The binder covers a mostly helical surface of the target, where tyrosines lie among charged and polar side chains, together with a short adjoining loop. The target belongs to protein family PM-1 from Prochlorococcus, and the binder is an antibody Fv. Every structure and outcome here is a computed prediction, and none comes from an experiment.

Target sequence: MAGPKRDEAKSILSYVRQELRYMDEDLRNDGLLPELSSLRSVYEQLSTLLELSDGRRKKKEKPEFPEDKKLSIK

Starting binder: VH: EVQLVESGGVVVQPGGSLRLSCAASGFTLRKYEVSWVRQAPGKGLEWVSLIEFDDDEIYYADSVKGRFTISRDNSKNSLYLQMSSLRAEDTALYYCASSYRTEKRRHLRFMAVWGKGTTVTVSS VL: DIQMTQSPSSLSASVGDRVTITCQASQVITSNLNWYQQKPGKAPKLLIYDADKLQTGVPSRFSGSGSGTDFTFTISSLQPEDIATYYCQQRFPPNGTFGPGTKVDIK

The two are predicted to dock like this:
Amino acid sequence: MAGPKRDEAKSILSYVRQELRYMDEDLRNDGLLPELSSLRSVYEQLSTLLELSDGRRKKKEKPEFPEDKKLSIK
Amino acid sequence: EVQLVESGGVVVQPGGSLRLSCAASGFTLRKYEVSWVRQAPGKGLEWVSLIEFDDDEIYYADSVKGRFTISRDNSKNSLYLQMSSLRAEDTALYYCASSYRTEKRRHLRFMAVWGKGTTVTVSS
Amino acid sequence: DIQMTQSPSSLSASVGDRVTITCQASQVITSNLNWYQQKPGKAPKLLIYDADKLQTGVPSRFSGSGSGTDFTFTISSLQPEDIATYYCQQRFPPNGTFGPGTKVDIK
């Protein structure tokens, strides 16, 4: 896996681990079930990680970074 | 009642070192995300560093990696920023900020409580 | 670090106008975006967290939307006390980068 994809996977894993940790603390300490938005975010990140690991990332372009667009106008 | 108070900002020479402190009162600092954010005169906000609740993870901005170290001392309910190899561009008002809120759901990723800041001036 | 941009860098509007500020991240951050208000000489104040959630005690004229890389902050009816600089902040590991800010003034 190339460096940028490795960095992305690392960030996703860090995010998911931290979110699950927060959910666990909220549930244990205050009986709060995870918020739907938090669960959806974790699910979406795991789906991205699956695609990275499988190598079958769908062709989906990020919007051009506005700074890059400004710099590219020639 | 809930308060963050920064201290330790002074004038220092380039290449120097300085430790900033942030004392929390009214809540247990360790249980919340805490950040250092700086603002150079007339400029925008720049995130410097943060530490997750229970010291889980520590992150640094690229501009300060290797020069600054964040730490938390539970016995003093305090956050620290050890700065070294200081440069002119480190001149700023340094804020301490925390995710603390009175609401039940506490483990959120933002800065809800802020101090007034402490000024660091790096000048030759 | 994840780069953040904001548009416009400044604006002037009349009381009662709808104000819109946009923020873009250099990579996908899901909904991990916060909005802060800073008045001159004061510490920033959290208004919106997780892209669209209103912080307790913040007037309902403030709102946020977006996910992924493109985010919008709206003041539905600008008030005199809303003169400030507004910052977005992404909080996706391993950093918490702020945008450059948008200065809002009253005509």

Residues are numbered sequentially along each chain, without an antibody numbering scheme. Each candidate makes one edit to the parent sequence, the best design so far, and replaces it only if predicted to be better.

In which direction does heavy-chain Glu52→Asn push binding?

Prediction: Sharply downward. In CDR-H2, the glutamate hydrogen-bonds to target Tyr22, whereas asparagine only grazes Arg21 and Tyr22. Nearby, heavy-chain Phe53 loses its hold on target Arg21, and heavy-chain Asp56 loses its salt bridge to target Arg17. The longer, acidic side chain may help seat the whole loop.

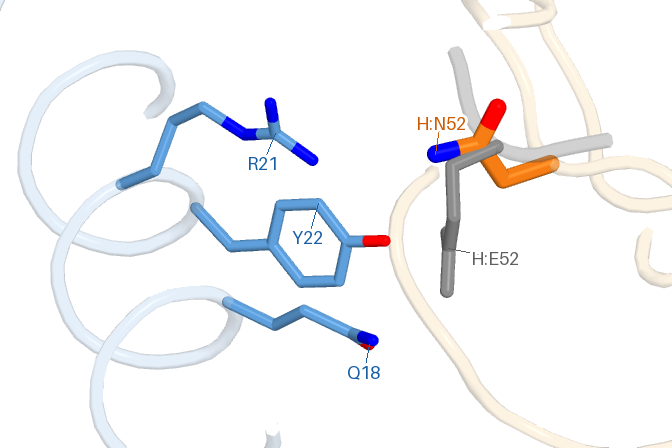
Heavy-chain Glu52→Asn, with the old side chain gray, the new one orange, and target Gln18, Arg21 and Tyr22 blue. Each close-up shows one of several predicted models, with close polar atoms joined by dashes; some don't hold up in repeat predictions, and the text doesn't count them.

Does heavy-chain Arg109→Gln help or harm binding?

Prediction: Neither, really, so the parent sequence stays. This CDR-H3 arginine lies against target Tyr15, Gln18 and Tyr22, hydrogen-bonds to Gln18 and forms a salt bridge with Glu19. Glutamine keeps only the Tyr22 contact. The contacts do not explain why so much can be lost at so little cost.

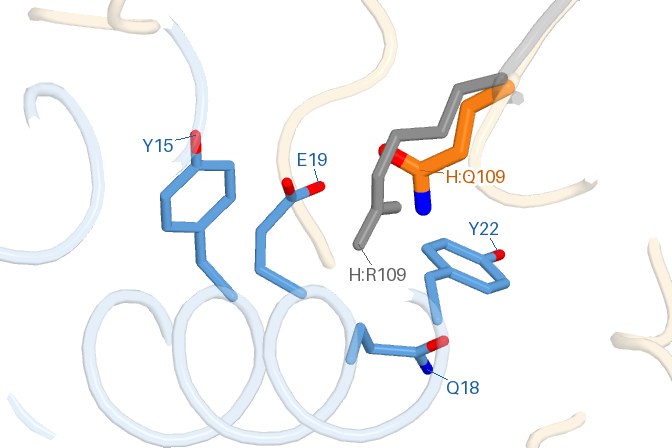
Heavy-chain Arg109→Gln beside target Tyr15, Gln18, Glu19 and Tyr22.

Suppose heavy-chain Asp54→Glu is present. Does the antibody become a poorer binder?

Prediction: Yes, a poorer one. The CDR-H2 aspartate forms a salt bridge with target Arg21, though it sits near the like-charged Glu25. Glutamate merely rests against Arg21, and heavy-chain Phe53 loses its backbone hydrogen bond to that residue. With charge unchanged, the extra methylene probably upsets the local geometry.

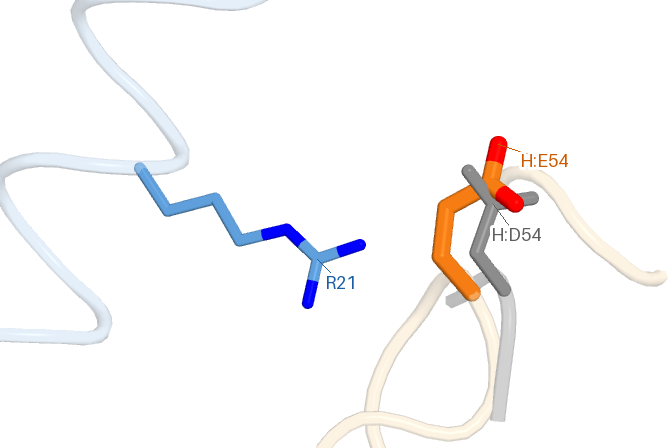
Heavy-chain Asp54→Glu beside target Arg21.

What is the consequence of heavy-chain Arg105→Tyr for target engagement?

Prediction: Probably weaker engagement. Tyrosine preserves this CDR-H3 position's packing against target Leu32 and Glu35 and its hydrogen bond to the Leu33 backbone. The salt bridges to target Asp26 and Glu35 disappear, suggesting that this acidic patch favors a positive charge.

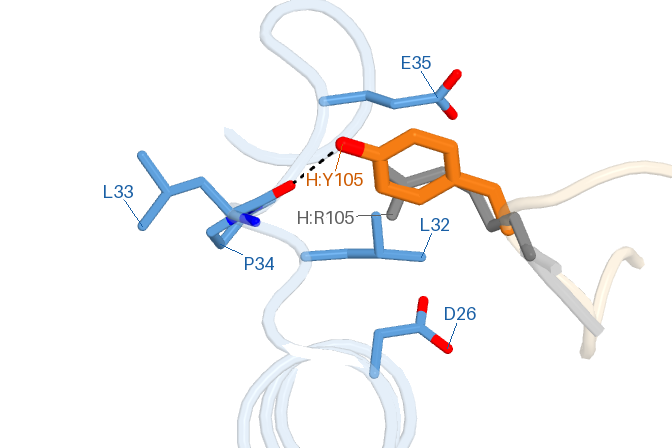
Heavy-chain Arg105→Tyr beside target Asp26, Leu32, Leu33, Pro34 and Glu35.

If heavy-chain Phe53→Tyr is adopted, is it worth keeping?

Prediction: No, binding declines with it. The CDR-H2 phenylalanine nestles against target Arg21, Tyr22 and Glu25, and its backbone hydrogen-bonds to Arg21. Tyrosine gains a hydrogen bond to Glu25 but retains only the Tyr22 packing. The new polar contact apparently cannot repay the lost fit.

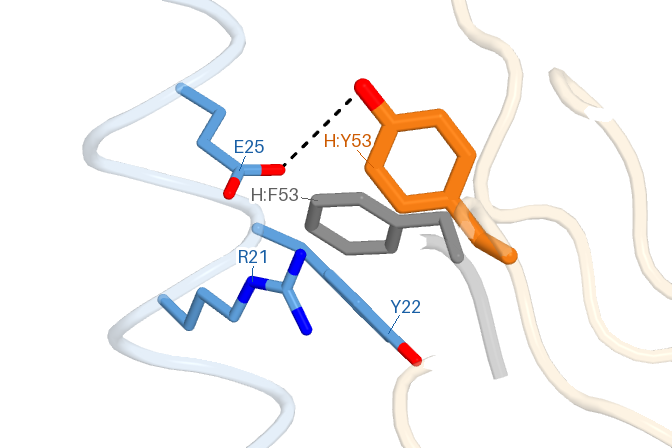
Heavy-chain Phe53→Tyr beside target Arg21, Tyr22 and Glu25.

Which way does heavy-chain His107→Arg move binding?

Prediction: Upward, and the edit joins the parent sequence. The CDR-H3 histidine rests against target Tyr22 and Glu25. Arginine keeps Tyr22, hydrogen-bonds to Tyr15, and adds packing and a salt bridge with Glu19. Its reach and charge plausibly account for the gain, even though heavy-chain Arg105 loses its salt bridge to target Glu35.

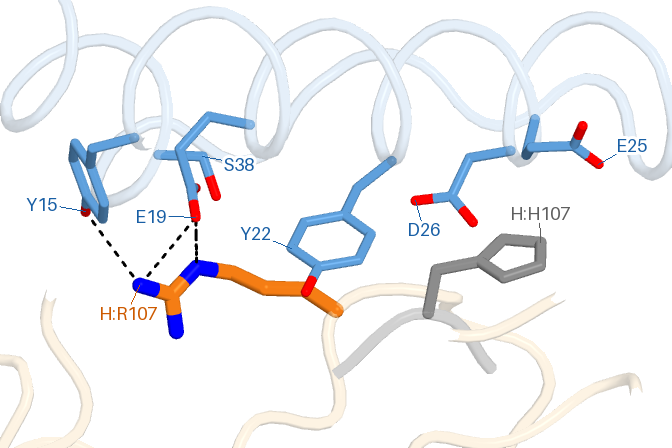
Heavy-chain His107→Arg beside target Tyr15, Glu19, Tyr22 and Glu25.

Is heavy-chain Glu57→Leu a help or a harm to binding?

Prediction: A harm. The CDR-H2 glutamate lies along target Arg17 and pairs with its charge. Leucine only brushes Ser14 and Arg17. A nonpolar side chain cannot replace the salt bridge, which likely explains the decline.

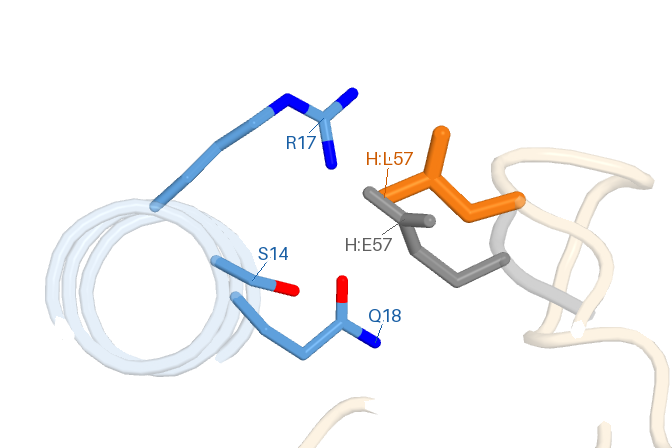
Heavy-chain Glu57→Leu beside target Ser14, Arg17 and Gln18.

Suppose the candidate carries light-chain Pro93→Tyr. Is it a poorer binder?

Prediction: Yes, a poorer one. The CDR-L3 proline sits against target Ser14 and Tyr15, with a backbone hydrogen bond to Ser11. Tyrosine just packs against Ser11. Elsewhere, salt bridges to target Arg17 and Arg21 pass from heavy-chain Glu57 and Asp54 to heavy-chain Glu52. The bulky ring may fit poorly, but the contacts do not settle the cause.

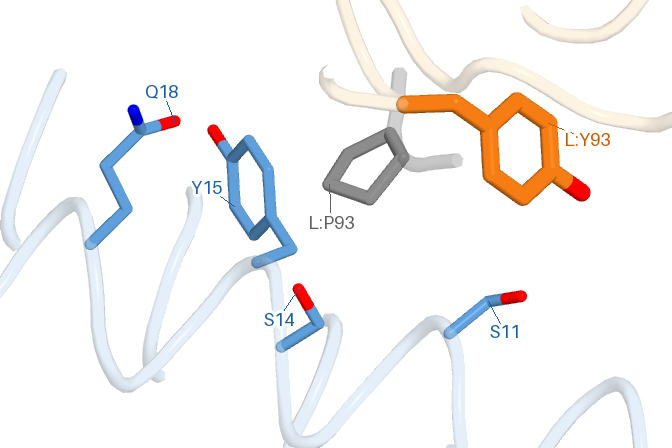
Light-chain Pro93→Tyr beside target Ser11, Ser14, Tyr15 and Gln18.

What does heavy-chain Lys104→His mean for target engagement?

Prediction: Probably much weaker engagement. The CDR-H3 lysine only skims target Asp26, Asp30 and Leu32. With histidine the binder shifts, bringing this position loosely alongside target Glu35, Ser37 and Asp68 through Leu71. Heavy-chain Arg105 loses its salt bridge to target Asp26. Lysine may help orient the loop toward the acidic patch despite making little direct contact.

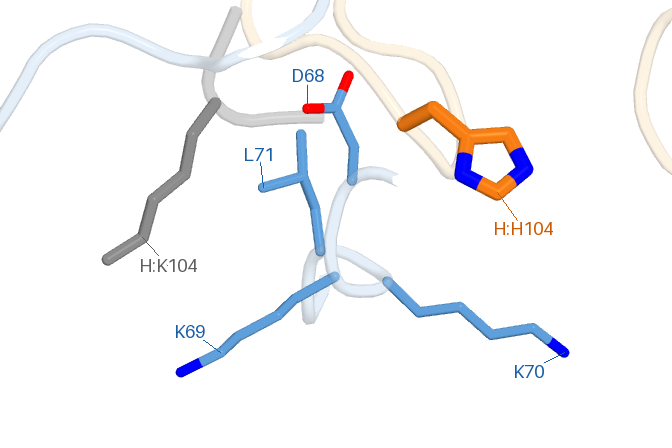
Heavy-chain Lys104→His near target Asp68, Lys69, Lys70 and Leu71, with the old binder overlaid on the new pose.

Is heavy-chain Arg105→Val worth keeping for binding purposes?

Prediction: No, binding declines. Arginine pairs with target Asp26 and contacts Leu32, Leu33 and Glu35, while valine finds no lasting partner. The binder shifts, and heavy-chain Arg106 takes over several of those contacts at the expense of its own. As with tyrosine, the missing charge may matter, and valine also lacks reach.

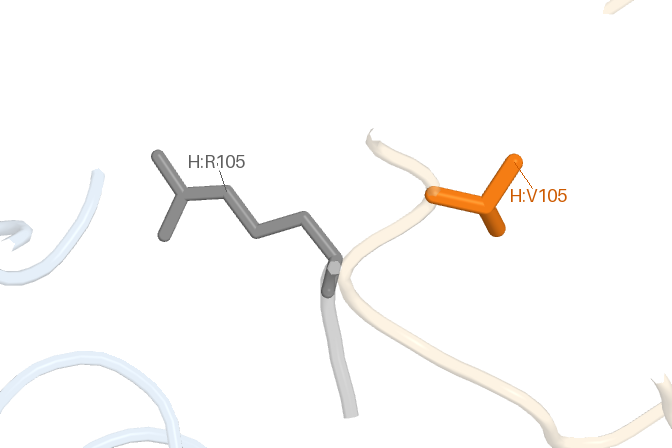
Heavy-chain Arg105→Val, with the old binder overlaid on the new pose and no target residue near enough to draw.

In which direction does light-chain Lys53→His push binding?

Prediction: Downward. In the parent sequence this CDR-L2 lysine hardly reaches target Ser37, and histidine makes no consistent contact. The binder moves, however, and heavy-chain Arg105 lets go of target Asp26, Leu32 and Leu33, so the cost appears indirect.

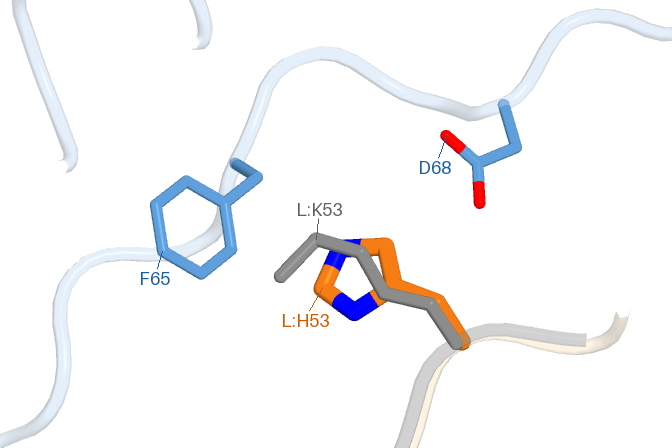
Light-chain Lys53→His near target Phe65 and Asp68, with the old binder overlaid on the new pose.

Put plainly, does heavy-chain Tyr59→Thr help or harm binding?

Prediction: It harms. The CDR-H2 tyrosine hydrogen-bonds to target Gln18, across a gap that threonine seems too short to span. Heavy-chain Arg107 and light-chain Asn32 also lose their hydrogen bonds to target Tyr15.

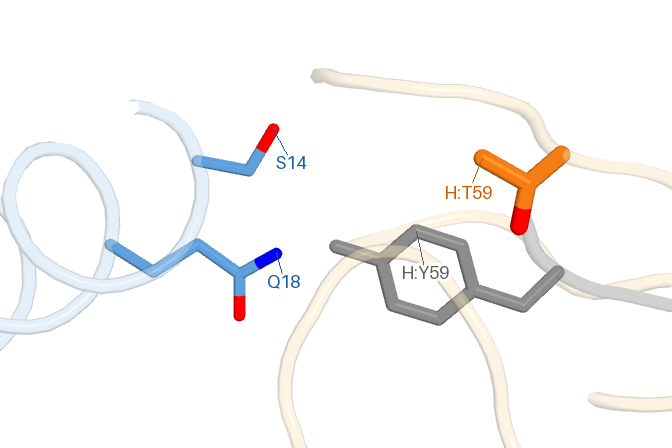
Heavy-chain Tyr59→Thr beside target Ser14 and Gln18.

Suppose light-chain Pro93→Val is present. Does the antibody become a poorer binder?

Prediction: No, a better one, and the edit is carried forward. Valine exchanges proline's contacts with target Ser11, Ser14 and Tyr15 for packing against Ser11 alone. Heavy-chain Glu52 takes over salt bridges to target Arg17 and Arg21, and heavy-chain Tyr59 gains a hydrogen bond to Arg17. Tyrosine at light-chain position 93 causes much the same rearrangement yet fares worse, so the new salt bridges alone cannot explain the gain.

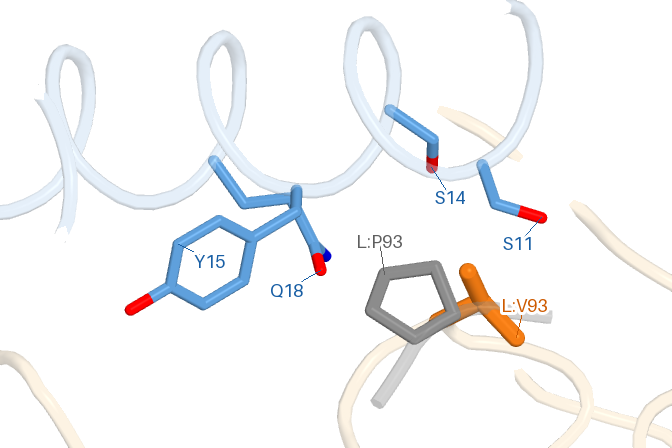
Light-chain Pro93→Val beside target Ser11, Ser14, Tyr15 and Gln18.

How does light-chain Phe92→Tyr affect target engagement?

Prediction: It probably weakens. The CDR-L3 phenylalanine fits against target Ser11, Ile12, Tyr15 and Gln45. Tyrosine adds a hydrogen bond to Gln45 but loses Ile12, while heavy-chain Arg105 releases target Leu32 and Leu33. The hydroxyl may draw the ring away from useful nonpolar packing.

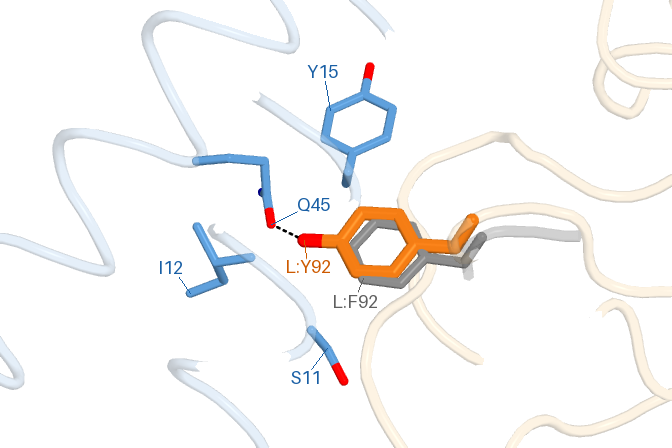
Light-chain Phe92→Tyr beside target Ser11, Ile12, Tyr15 and Gln45.

If heavy-chain Arg101→Lys is adopted, does it earn its place?

Prediction: No, binding declines with it. Neither side chain keeps in contact with the target, yet heavy-chain Arg105, in the same CDR-H3 loop, loses target Leu32, Leu33 and Glu35 as its neighbors pick up other contacts. Heavy-chain Arg101 may support the loop's shape in a way that charge alone cannot.

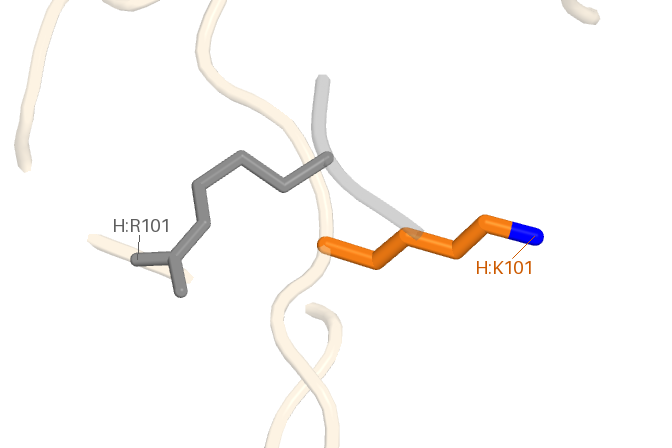
Heavy-chain Arg101→Lys, with the old binder overlaid on the new pose and no target residue near enough to draw.

Which way does light-chain Phe92→Leu move binding?

Prediction: Downward. Leucine still meets target Tyr15 and Gln45 but gives up Ser11 and Ile12. It is nonpolar like phenylalanine, with less surface to offer. Both replacements at this position lose Ile12, which suggests that this contact matters.

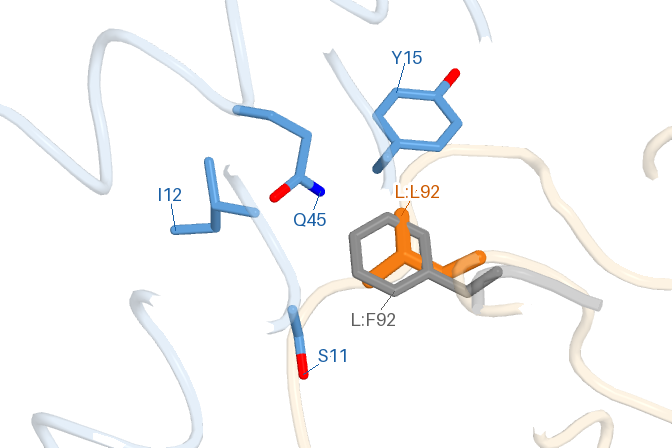
Light-chain Phe92→Leu beside target Ser11, Ile12, Tyr15 and Gln45.

Does light-chain Val93→Met help or harm binding?

Prediction: Neither, really, and valine stays. Both side chains rest against target Ser11, and methionine's extra length finds no new partner. The position seems to accept either of these nonpolar, ring-free side chains.

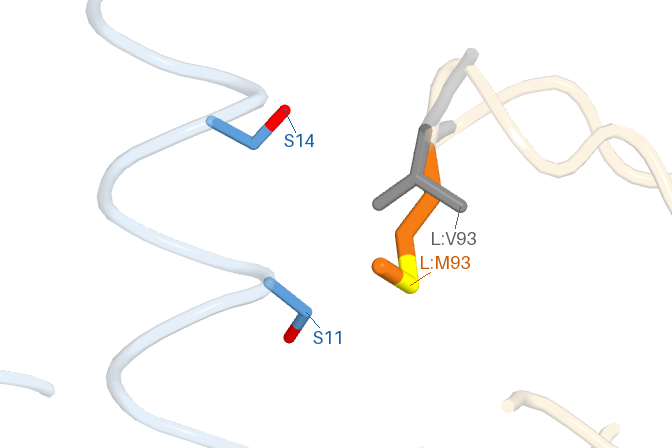
Light-chain Val93→Met beside target Ser11 and Ser14.

Suppose the candidate carries light-chain Pro94→Trp. Is it a poorer binder?

Prediction: Yes, a far poorer one. The CDR-L3 proline packs against target Gln18, whereas tryptophan makes only glancing contact with Ser14 and Gln18. That small change hardly explains so large a drop, and the loss of proline's backbone constraint or the added bulk may contribute.

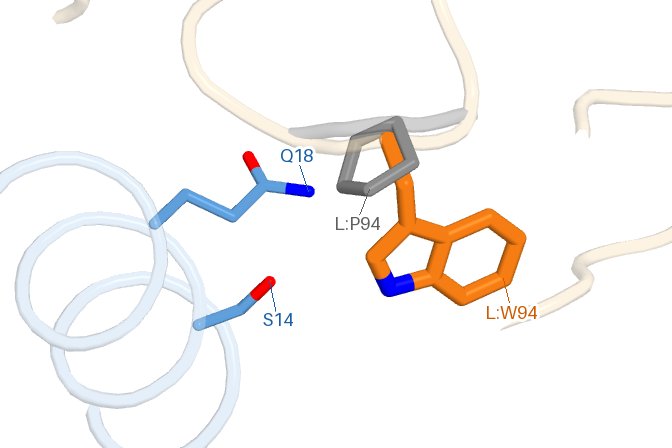
Light-chain Pro94→Trp beside target Ser14 and Gln18.

The best design overall carries heavy-chain His107→Arg and light-chain Pro93→Val. It is predicted to bind far better than the starting antibody, and its interface is modelled with confidence.

Final binder: VH: EVQLVESGGVVVQPGGSLRLSCAASGFTLRKYEVSWVRQAPGKGLEWVSLIEFDDDEIYYADSVKGRFTISRDNSKNSLYLQMSSLRAEDTALYYCASSYRTEKRRRLRFMAVWGKGTTVTVSS VL: DIQMTQSPSSLSASVGDRVTITCQASQVITSNLNWYQQKPGKAPKLLIYDADKLQTGVPSRFSGSGSGTDFTFTISSLQPEDIATYYCQQRFVPNGTFGPGTKVDIK

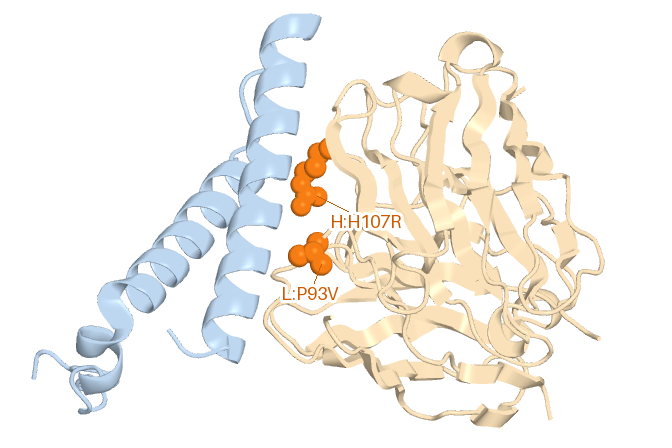
The whole final complex, with the target pale blue, the binder pale orange, and the side chains that differ from the start as orange spheres.

The predictions favor a binder that matches this target's charged patches. Target Arg17 and Arg21 call for acidic partners, supplied by heavy-chain Glu52 and Asp56, with phenylalanine at heavy-chain 53 for packing and tyrosine at heavy-chain 59 for a long-reaching hydrogen bond. Target Asp26 and Glu19 favor arginines at heavy-chain 105 and 107, respectively. Heavy-chain Arg109 also contacts the target extensively, although glutamine serves about as well in the starting design.

Around target Ser11, Ile12, Tyr15 and Gln18, the predictions favor a close nonpolar fit from the light chain: phenylalanine at 92, valine or methionine at 93, and proline at 94.

They disfavor adding a hydroxyl to either phenylalanine, placing bulky aromatics at light-chain 93 or 94, lengthening heavy-chain Asp54, and removing the charge at heavy-chain 52, 57 or 105. They also favor retaining heavy-chain Arg101, heavy-chain Lys104 and light-chain Lys53, where the replacements tried disturb contacts elsewhere even though these residues touch the target little or not at all.